# Substitutions in a minibinder against a DUF6966 domain

The target was a DUF6966 domain-containing protein from the Terrabacteria group.

Target sequence: MDYYLQALQTMHYILNSQNDPNAWFENWVKWISKDITDWEFRQNTDHHIRAYGGMGSFNDLPQIRGGNGNYSIIFDLLRSFCYRFAHLYGKVNKPLDELEEEILHDICNADYQPYKVVNEQVTDYLRAGTLLKNIDVIR

Starting binder sequence: DLERAYELAFSIAAEYKAYYKANNGKPMTDEQLLALVKRVYREEGLSDEEAEEGLKLFKSMYSGID

A model of the two together, with the target as the first chain:
């Protein structure tokens, strides 16, 4: 399973797990559902790119909870990955797996890494194709 | 559990995608999709009632296939 699809599906799970009295996460669950479909069936990222514009965008979510605080950290890494992947896919002449690995490497080797241990575990599970299976064992 | 249900939804999507490609982008009917979901769930030892919930999850994860 490519990293982008795995990341979208895991974000869908995390959003769907939230206590959501104002339906903020539910609306984004529906948005990500279309992104998953667009990618898996059409290899298209345009709908996901549109999530990042303006006030109330995908970057303005309420506090994500769960996983002993780790769901917010995991979600932040996955969102950063998906943002970069969606903007580069089809724009660079590079095999899919090479593009995904370069983006993941760049995120995980940024100068500021306050959550390095969690991020390394997310990275390892992404590479193994088992992130969702292991979402609740990440420490 | 929810993680297992998501993994079954992934398996369902893979078979749906194969059908979609083999049929020139024609979506499954609701009857065809339900039959697929029931088969995948039965292969895991799960009931038809659990498969109905799996169908709801799949539709929550994959919208606008057609």
């Amino acid at each position: 399973m490519d990293y982008y699809l795995q990341a979208l599906q895991t974000m869908h799970y995390i959003l769907n797990s939230q206590n959501d009295p104002n339906a903020w996460f539910e609306n984004w669950v529906k948005w990500i559902s279309k992104d998953i479909t667009d990618w898996e069936f059409r290899q298209n990222t345009d709908h996901h790119i549109r999530a990042y514009g303006g006030m109330g965008s995908f970057n303005d979510l309420p506090q994500i909870r769960g996983g002993n605080g780790n769901y917010s950290i995991i979600f932040d890494l996955l969102r950063s990955f998906c943002y970069r992947f969606a903007h580069l896919y089809g724009k660079v002449n590079k095999p899919l797996d090479e593009l995904e690995e370069e983006i993941l490497h760049d995120i995980c080797n940024a100068d500021y890494q306050p959550y390095k241990v969690v991020n390394e575990q997310v990275t390892d599970y992404l590479r193994a194709g088992t992130l969702l299976k292991n979402i609740d064992v990440i420490r | 559990d929810l993680e297992r249900a998501y993994e079954l939804a992934f398996s369902i999507a893979a078979e749906y995608k194969a059908y979609y490609k083999a049929n020139n982008g024609k979506p499954m009917t609701d009857e065809q999709l339900l039959a697929l979901v029931k088969r995948v769930y039965r292969e895991e030892g799960l009931s038809d009632e659990e498969a109905e919930e799996g169908l709801k999850l799949f539709k929550s994860m994959y919208s606008g296939i057609d």

Every structure and outcome described here came from computation, and no affinity was measured.

Round 1. With arginine in place of Met61, in the binder's third helix, predicted binding weakened relative to the starting design. The methionine had rested against the target's His12, and its backbone had hydrogen bonded to the target's Ser33. The arginine variant could not be placed reliably, so its contacts were unknown, though a charged group may have been a poor fit for a spot that suited a nonpolar one. The starting design remained the parent sequence.

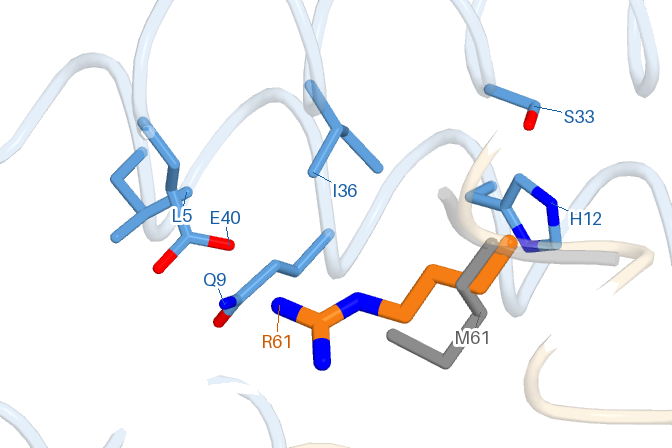
Arginine in place of binder Met61 near target Gln9, His12, Ser33 and Ile36, with the old side chain in gray, the new one in orange and target residues in blue. In every panel, a dashed line is a polar contact in that particular model; the text goes by what most predictions agree on, which may be fewer bonds.

Round 2. My read on leucine in place of Ile65, in the binder's C-terminal tail, was a probable gain in predicted affinity. Both side chains lay against the target's Thr37 and Phe41, but the leucine variant lacked this position's backbone hydrogen bond to target Arg42. Binder Ser60 and Met61 also lost their backbone bonds to target Ser33, and binder Lys17 left target Glu40. Those losses did not explain a gain, although leucine's shape may have suited the surface better. Leu65 entered the parent sequence.

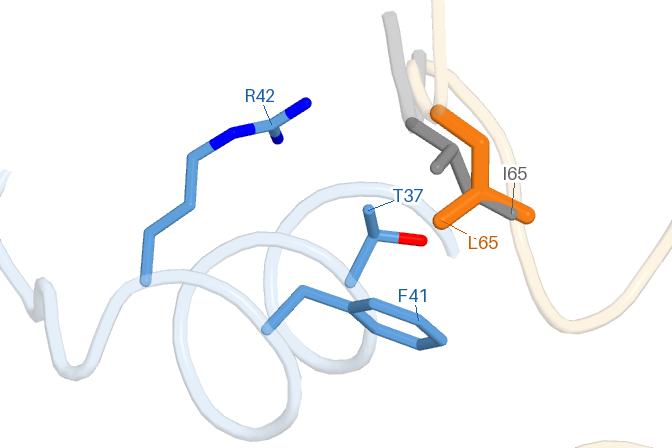
Leucine in place of binder Ile65, beside target Thr37, Phe41 and Arg42.

Round 3. With methionine in place of Glu7 and phenylalanine in place of Ser60, the design was predicted to be a better binder than the parent sequence. In the first helix, Glu7 had touched the target's Lys133, whereas the methionine found no lasting partner. In the third helix, Ser60 had offered a backbone hydrogen bond to target His12. The phenylalanine instead leaned on His12 and target Val29, with its backbone bonded to target Ser33. The added nonpolar contact may have helped, but neither substitution could be credited alone. Both were carried forward.

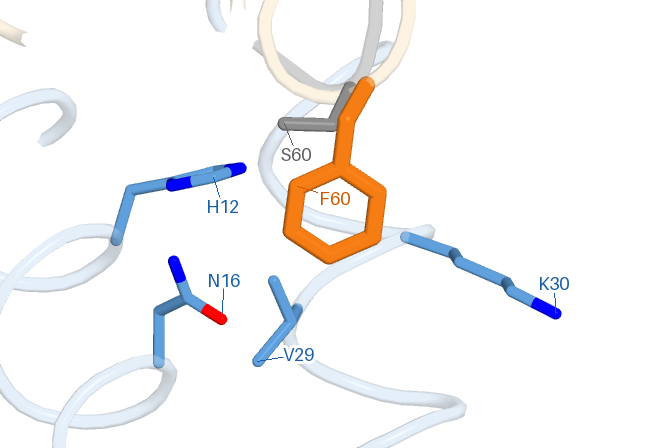
Phenylalanine in place of binder Ser60, with target His12, Asn16, Val29 and Lys30.

Round 4. As a variant of the parent sequence, the design with phenylalanine in place of Tyr20 and lysine in place of Tyr62 was predicted to bind far more weakly. Tyr20, in the first helix, had touched the target's Phe41. Tyr62, in the tail, had hydrogen bonded to target Gln9 and Glu40 while nestling against Ile36 and Phe41. No dependable model of the new complex emerged. Replacing that ring with lysine was the more drastic chemical change, but the pairing left the cause open. Both were dropped.

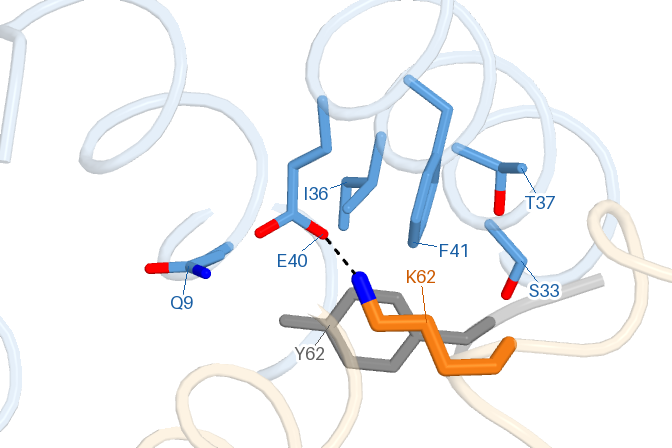
Lysine in place of binder Tyr62, among target Gln9, Ile36, Glu40 and Phe41.

Round 5. For tryptophan in place of Leu65, the computed call was much weaker binding than the parent sequence. Leucine had covered both Thr37 and Phe41 of the target, while tryptophan kept only Phe41. Nearby, binder Tyr62 lost its hydrogen bond to target Gln9, and binder Met61 slipped off target His12. New contacts appeared elsewhere, including binder Glu3 with target Leu132, but the bulky ring seemed to have unsettled the tail. Leu65 stayed.

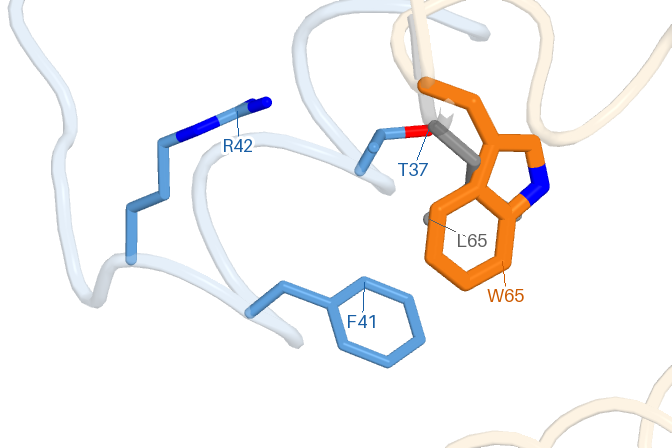
Tryptophan in place of binder Leu65, next to target Thr37, Phe41 and Arg42.

Round 6. I read arginine in place of Phe10, in the binder's first helix, as a probable large loss in modelled affinity. The phenylalanine had sat against the target's Gln9 and Leu132. Arginine stayed with Gln9 and even hydrogen bonded to it, but no longer reached Leu132, which binder Met7 now touched. The cost of putting a charge in this partly nonpolar site may have outweighed the new bond. The parent sequence was unchanged.

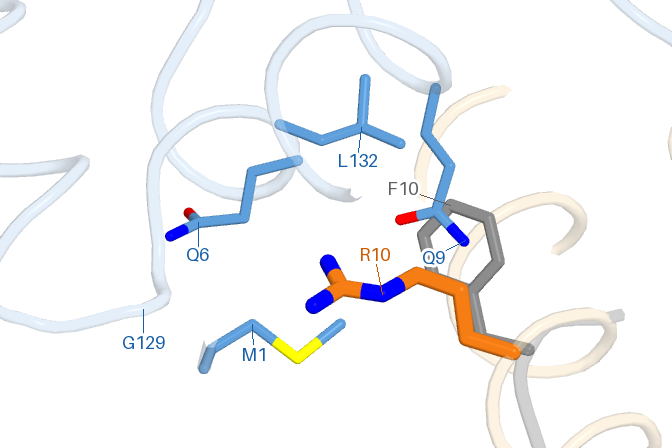
Arginine in place of binder Phe10, near target Met1, Gln9 and Leu132.

Round 7. With isoleucine in place of Phe10, the binder was expected to be far superior to the parent sequence. Isoleucine kept the contact with target Gln9 and gave up Leu132, while binder Met7 settled against target Leu132 and Lys133. Met7 had also reached Leu132 in the arginine variant, so that contact alone could not account for the gain. A compact, uncharged side chain plausibly fitted better here than either the ring or the charge. Ile10 joined the parent sequence.

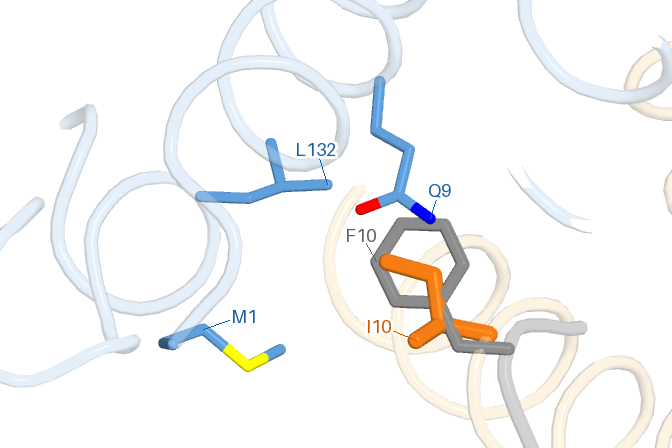
Isoleucine in place of binder Phe10, with target Met1, Gln9 and Leu132.

Round 8. The variant with leucine in place of Tyr16 was a much weaker predicted binder than the parent sequence. From the first helix, the tyrosine had pressed against the target's Phe41, which the shorter leucine only grazed. That suggested the position needed the reach or flat face of an aromatic ring. Tyr16 was retained.

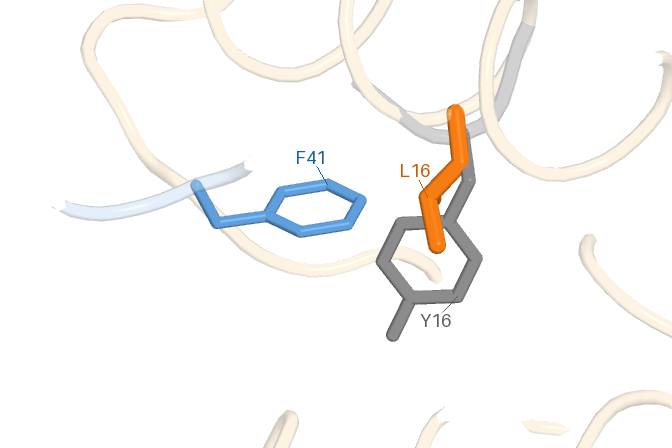
Leucine in place of binder Tyr16, opposite target Phe41.

Round 9. Valine in place of Ile10, together with proline in place of Ser63, sharply weakened predicted binding relative to the parent sequence. The smaller valine only brushed target Gln9 and Leu132. In the tail, Ser63 had hydrogen bonded to the backbone of target Lys34 and, through its own backbone, to target Thr37. Proline, which has neither a hydroxyl nor a backbone NH, lost these bonds and rested on target Ser33. Either substitution could have been responsible, and neither was kept.

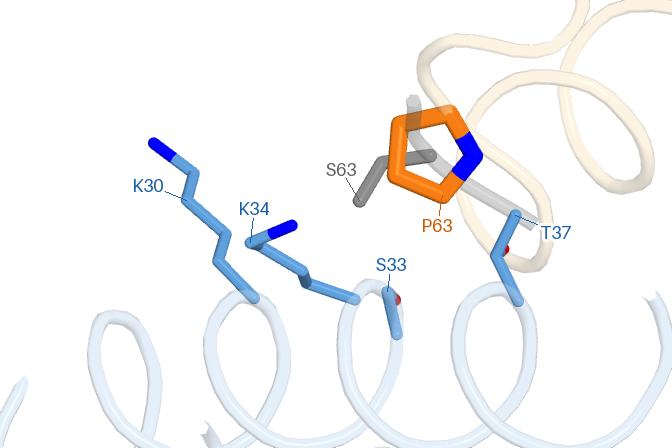
Proline in place of binder Ser63, alongside target Ser33, Lys34 and Thr37.

Round 10. My reading of valine in place of Ala13, in the first helix, was a likely steep drop in predicted affinity. Alanine had only skimmed the target's Glu40 and Phe41. Valine made fuller contact with Phe41, and binder Lys17 gained a salt bridge to Glu40, but binder Tyr62 lost its hydrogen bond to that same glutamate. The extra bulk may have disturbed the arrangement around Tyr62, and valine also favors helices less than alanine does. Ala13 remained.

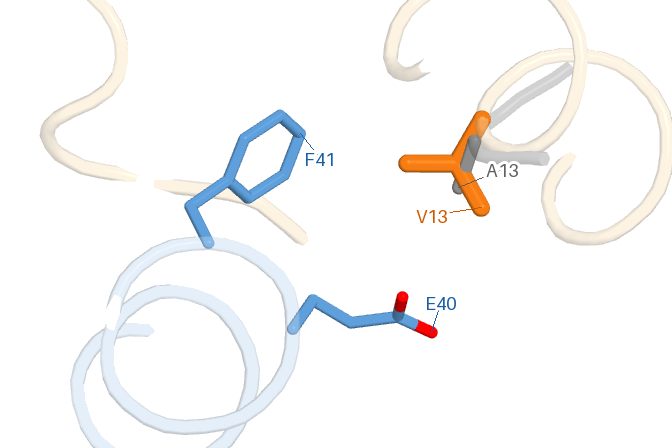
Valine in place of binder Ala13, facing target Glu40 and Phe41.

Round 11. Once phenylalanine was installed in place of Met7 and glycine in place of Lys17, the binder was computed to be far inferior to the parent sequence. Both sat in the first helix. The flexible methionine had spanned target Leu132 and Lys133, whereas the ring met only Lys133. Glycine gave up nearly all of the lysine's contact with target Phe41 and may also have loosened the helix. The two effects could not be separated, and the pair was discarded.

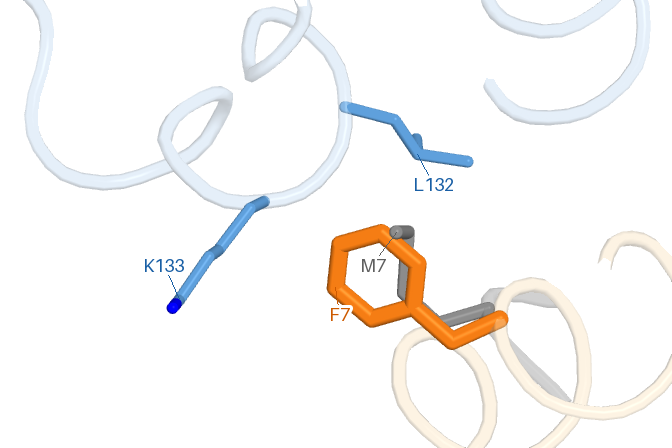
Phenylalanine in place of binder Met7, by target Leu132 and Lys133.

Round 12. Compared with the parent sequence, the variant with leucine in place of Ile10 and threonine in place of Ser63 was modelled as a far weaker binder. Leucine still touched target Gln9. Threonine preserved the serine's hydrogen bonds to target Lys34 and Thr37 and added contact with Ser33. The contacts did not explain the loss, though one or both positions may have been sensitive to side-chain shape. Neither substitution went forward.

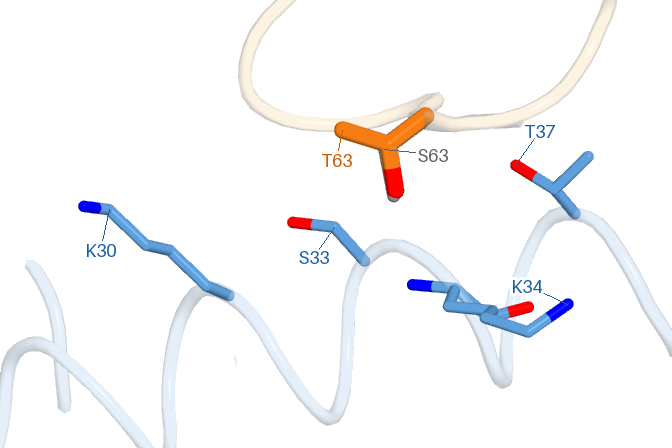
Threonine in place of binder Ser63, near target Ser33, Lys34 and Thr37.

Round 13. Arginine in place of Met61, now tried in the current parent sequence, drew a call of greatly weakened predicted binding. By this stage the methionine was tucked among the target's Gln9, His12 and Ile36. As in round 1, the arginine variant's position on the target was too uncertain to interpret. Both results were consistent with a site that preferred a nonpolar chain to a charged one. Met61 stayed.

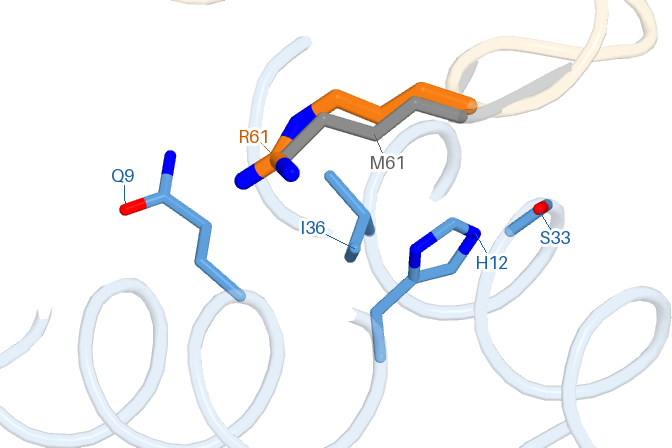
Arginine in place of binder Met61, amid target Gln9, His12, Ser33 and Ile36.

Round 14. For asparagine in place of Lys17, my read was probably no real difference in predicted affinity. Like lysine, asparagine lay against target Phe41. It added a hydrogen bond to the backbone of target Glu40, and binder Tyr20 gained one to target Arg42, with no evident net benefit. The positive charge at this position therefore seemed dispensable. The parent sequence kept Lys17.

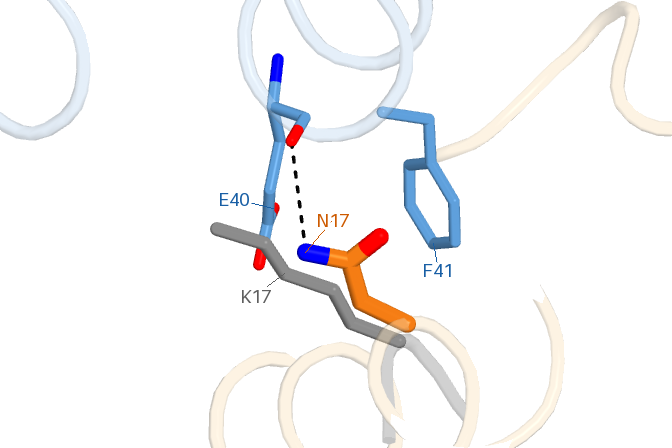
Asparagine in place of binder Lys17, beside target Glu40 and Phe41.

Round 15. With leucine in place of Ala14 and aspartate in place of Phe60, the binder was expected to be roughly equivalent to the parent sequence. Position 14, in the first helix, stayed at the fringe of target Glu40. Aspartate lost the ring's contacts with target His12 and Val29, and its backbone bonded to His12 rather than Ser33, while binder Ser63 picked up a hydrogen bond to target Ser33. The ring thus appeared nonessential, unless Leu14 was compensating for it. Neither was adopted.

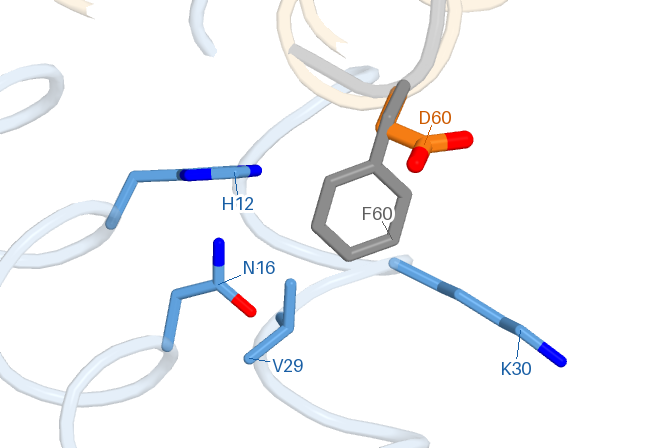
Aspartate in place of binder Phe60, with target His12, Asn16, Val29 and Lys30.

Round 16. The variant carrying asparagine in place of Tyr62 was predicted to bind the target much less well than the parent sequence. Asparagine touched only target Thr37, giving up the tyrosine's hydrogen bonds to Gln9 and Glu40 and its packing against Ile36 and Phe41. Along with the lysine-containing variant of round 4, this suggested that polarity alone was insufficient, and that the site called for a ring with a hydrogen-bonding tip. Tyr62 was kept.

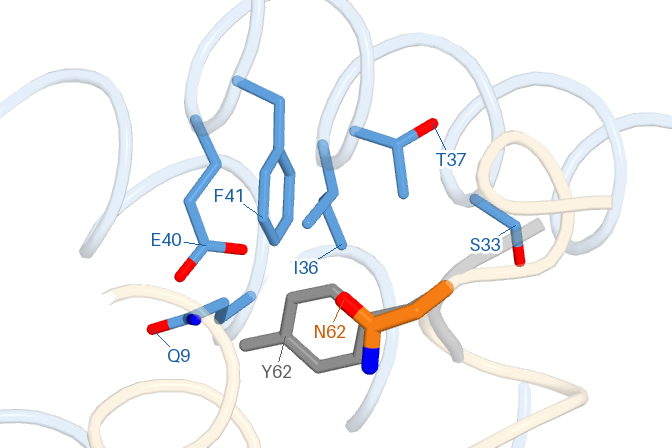
Asparagine in place of binder Tyr62, among target Gln9, Ile36, Thr37, Glu40 and Phe41.

Round 17. Proline in place of Phe60 left computed binding far weaker than that of the parent sequence. The phenylalanine had contacted target His12, Val29 and Ser33, but the proline variant gave no trustworthy arrangement to compare. Since serine and aspartate had both been accommodated here, losing the ring was an unlikely explanation by itself. More plausibly, proline distorted the third helix ahead of Met61 and Tyr62. It was not carried forward.

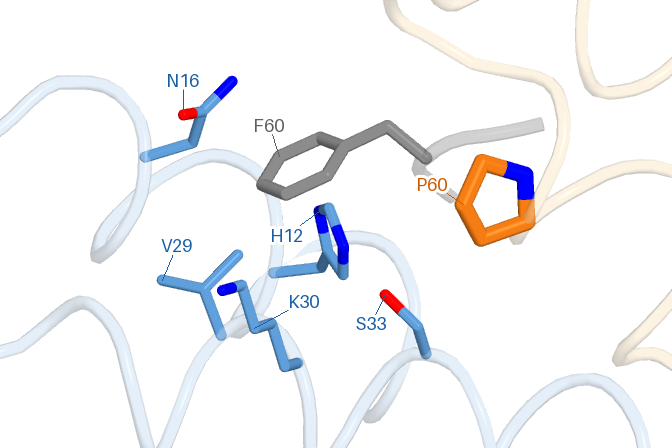
Proline in place of binder Phe60, with the variant laid onto the earlier design's pose near target His12, Val29 and Ser33.

Round 18. I read methionine in place of Tyr20 as probably making little difference to predicted affinity. Methionine took over the tyrosine's contact with target Phe41, so an aromatic ring did not seem necessary here. That tolerance pointed, indirectly, to Lys62 as the likelier problem in round 4. The parent sequence retained Tyr20.

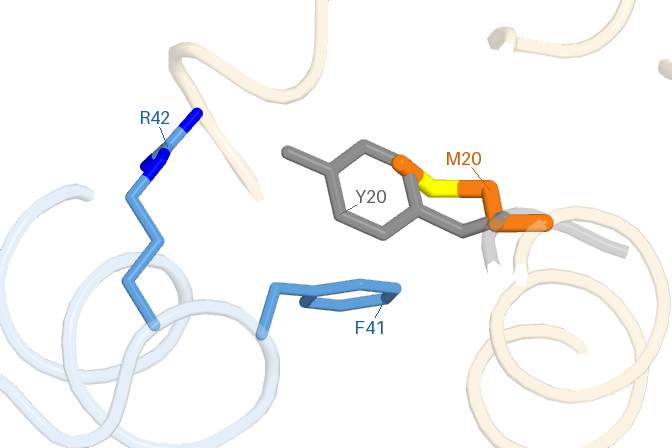
Methionine in place of binder Tyr20, near target Phe41 and Arg42.

The best design overall came from round 7 and carried Met7, Ile10, Phe60 and Leu65. It was predicted to bind far better than the starting design, with a confidently modelled interface.

Final binder sequence: DLERAYMLAISIAAEYKAYYKANNGKPMTDEQLLALVKRVYREEGLSDEEAEEGLKLFKFMYSGLD

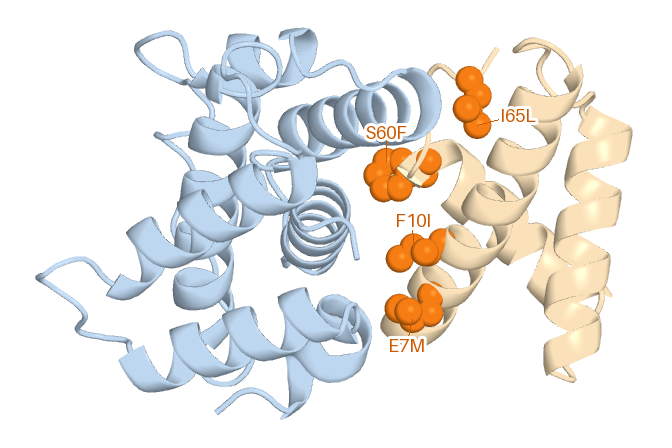
The whole final complex, with the target in pale blue, the binder in pale orange and the side chains that differ from the start as orange spheres.

The predictions favored a binder that gripped this target with its first helix, the end of its third helix and its tail. At the center, they favored Tyr62, pairing ring contacts on target Ile36 and Phe41 with hydrogen bonds to Gln9 and Glu40, and nonpolar Met61 beside target His12. Around target Phe41, they preferred aromatic Tyr16, small Ala13 and medium-sized Leu65, while binder positions 17 and 20 allowed some variety. Isoleucine was the best choice tried at position 10, facing target Gln9. Met7 and Ser63 looked worth keeping, though they were only ever changed in pairs. Binder Leu2, Glu3 and Tyr6 met target Tyr13, and Gly64 bonded to target Arg42, but none was tested.

The predictions disfavored arginine at binder positions 10 and 61, proline at 60, extra bulk at 13 or 65, and loss of the ring at 16 or 62. They also gave little reason to chase a new hydrogen bond or salt bridge at the expense of a side chain that already fitted.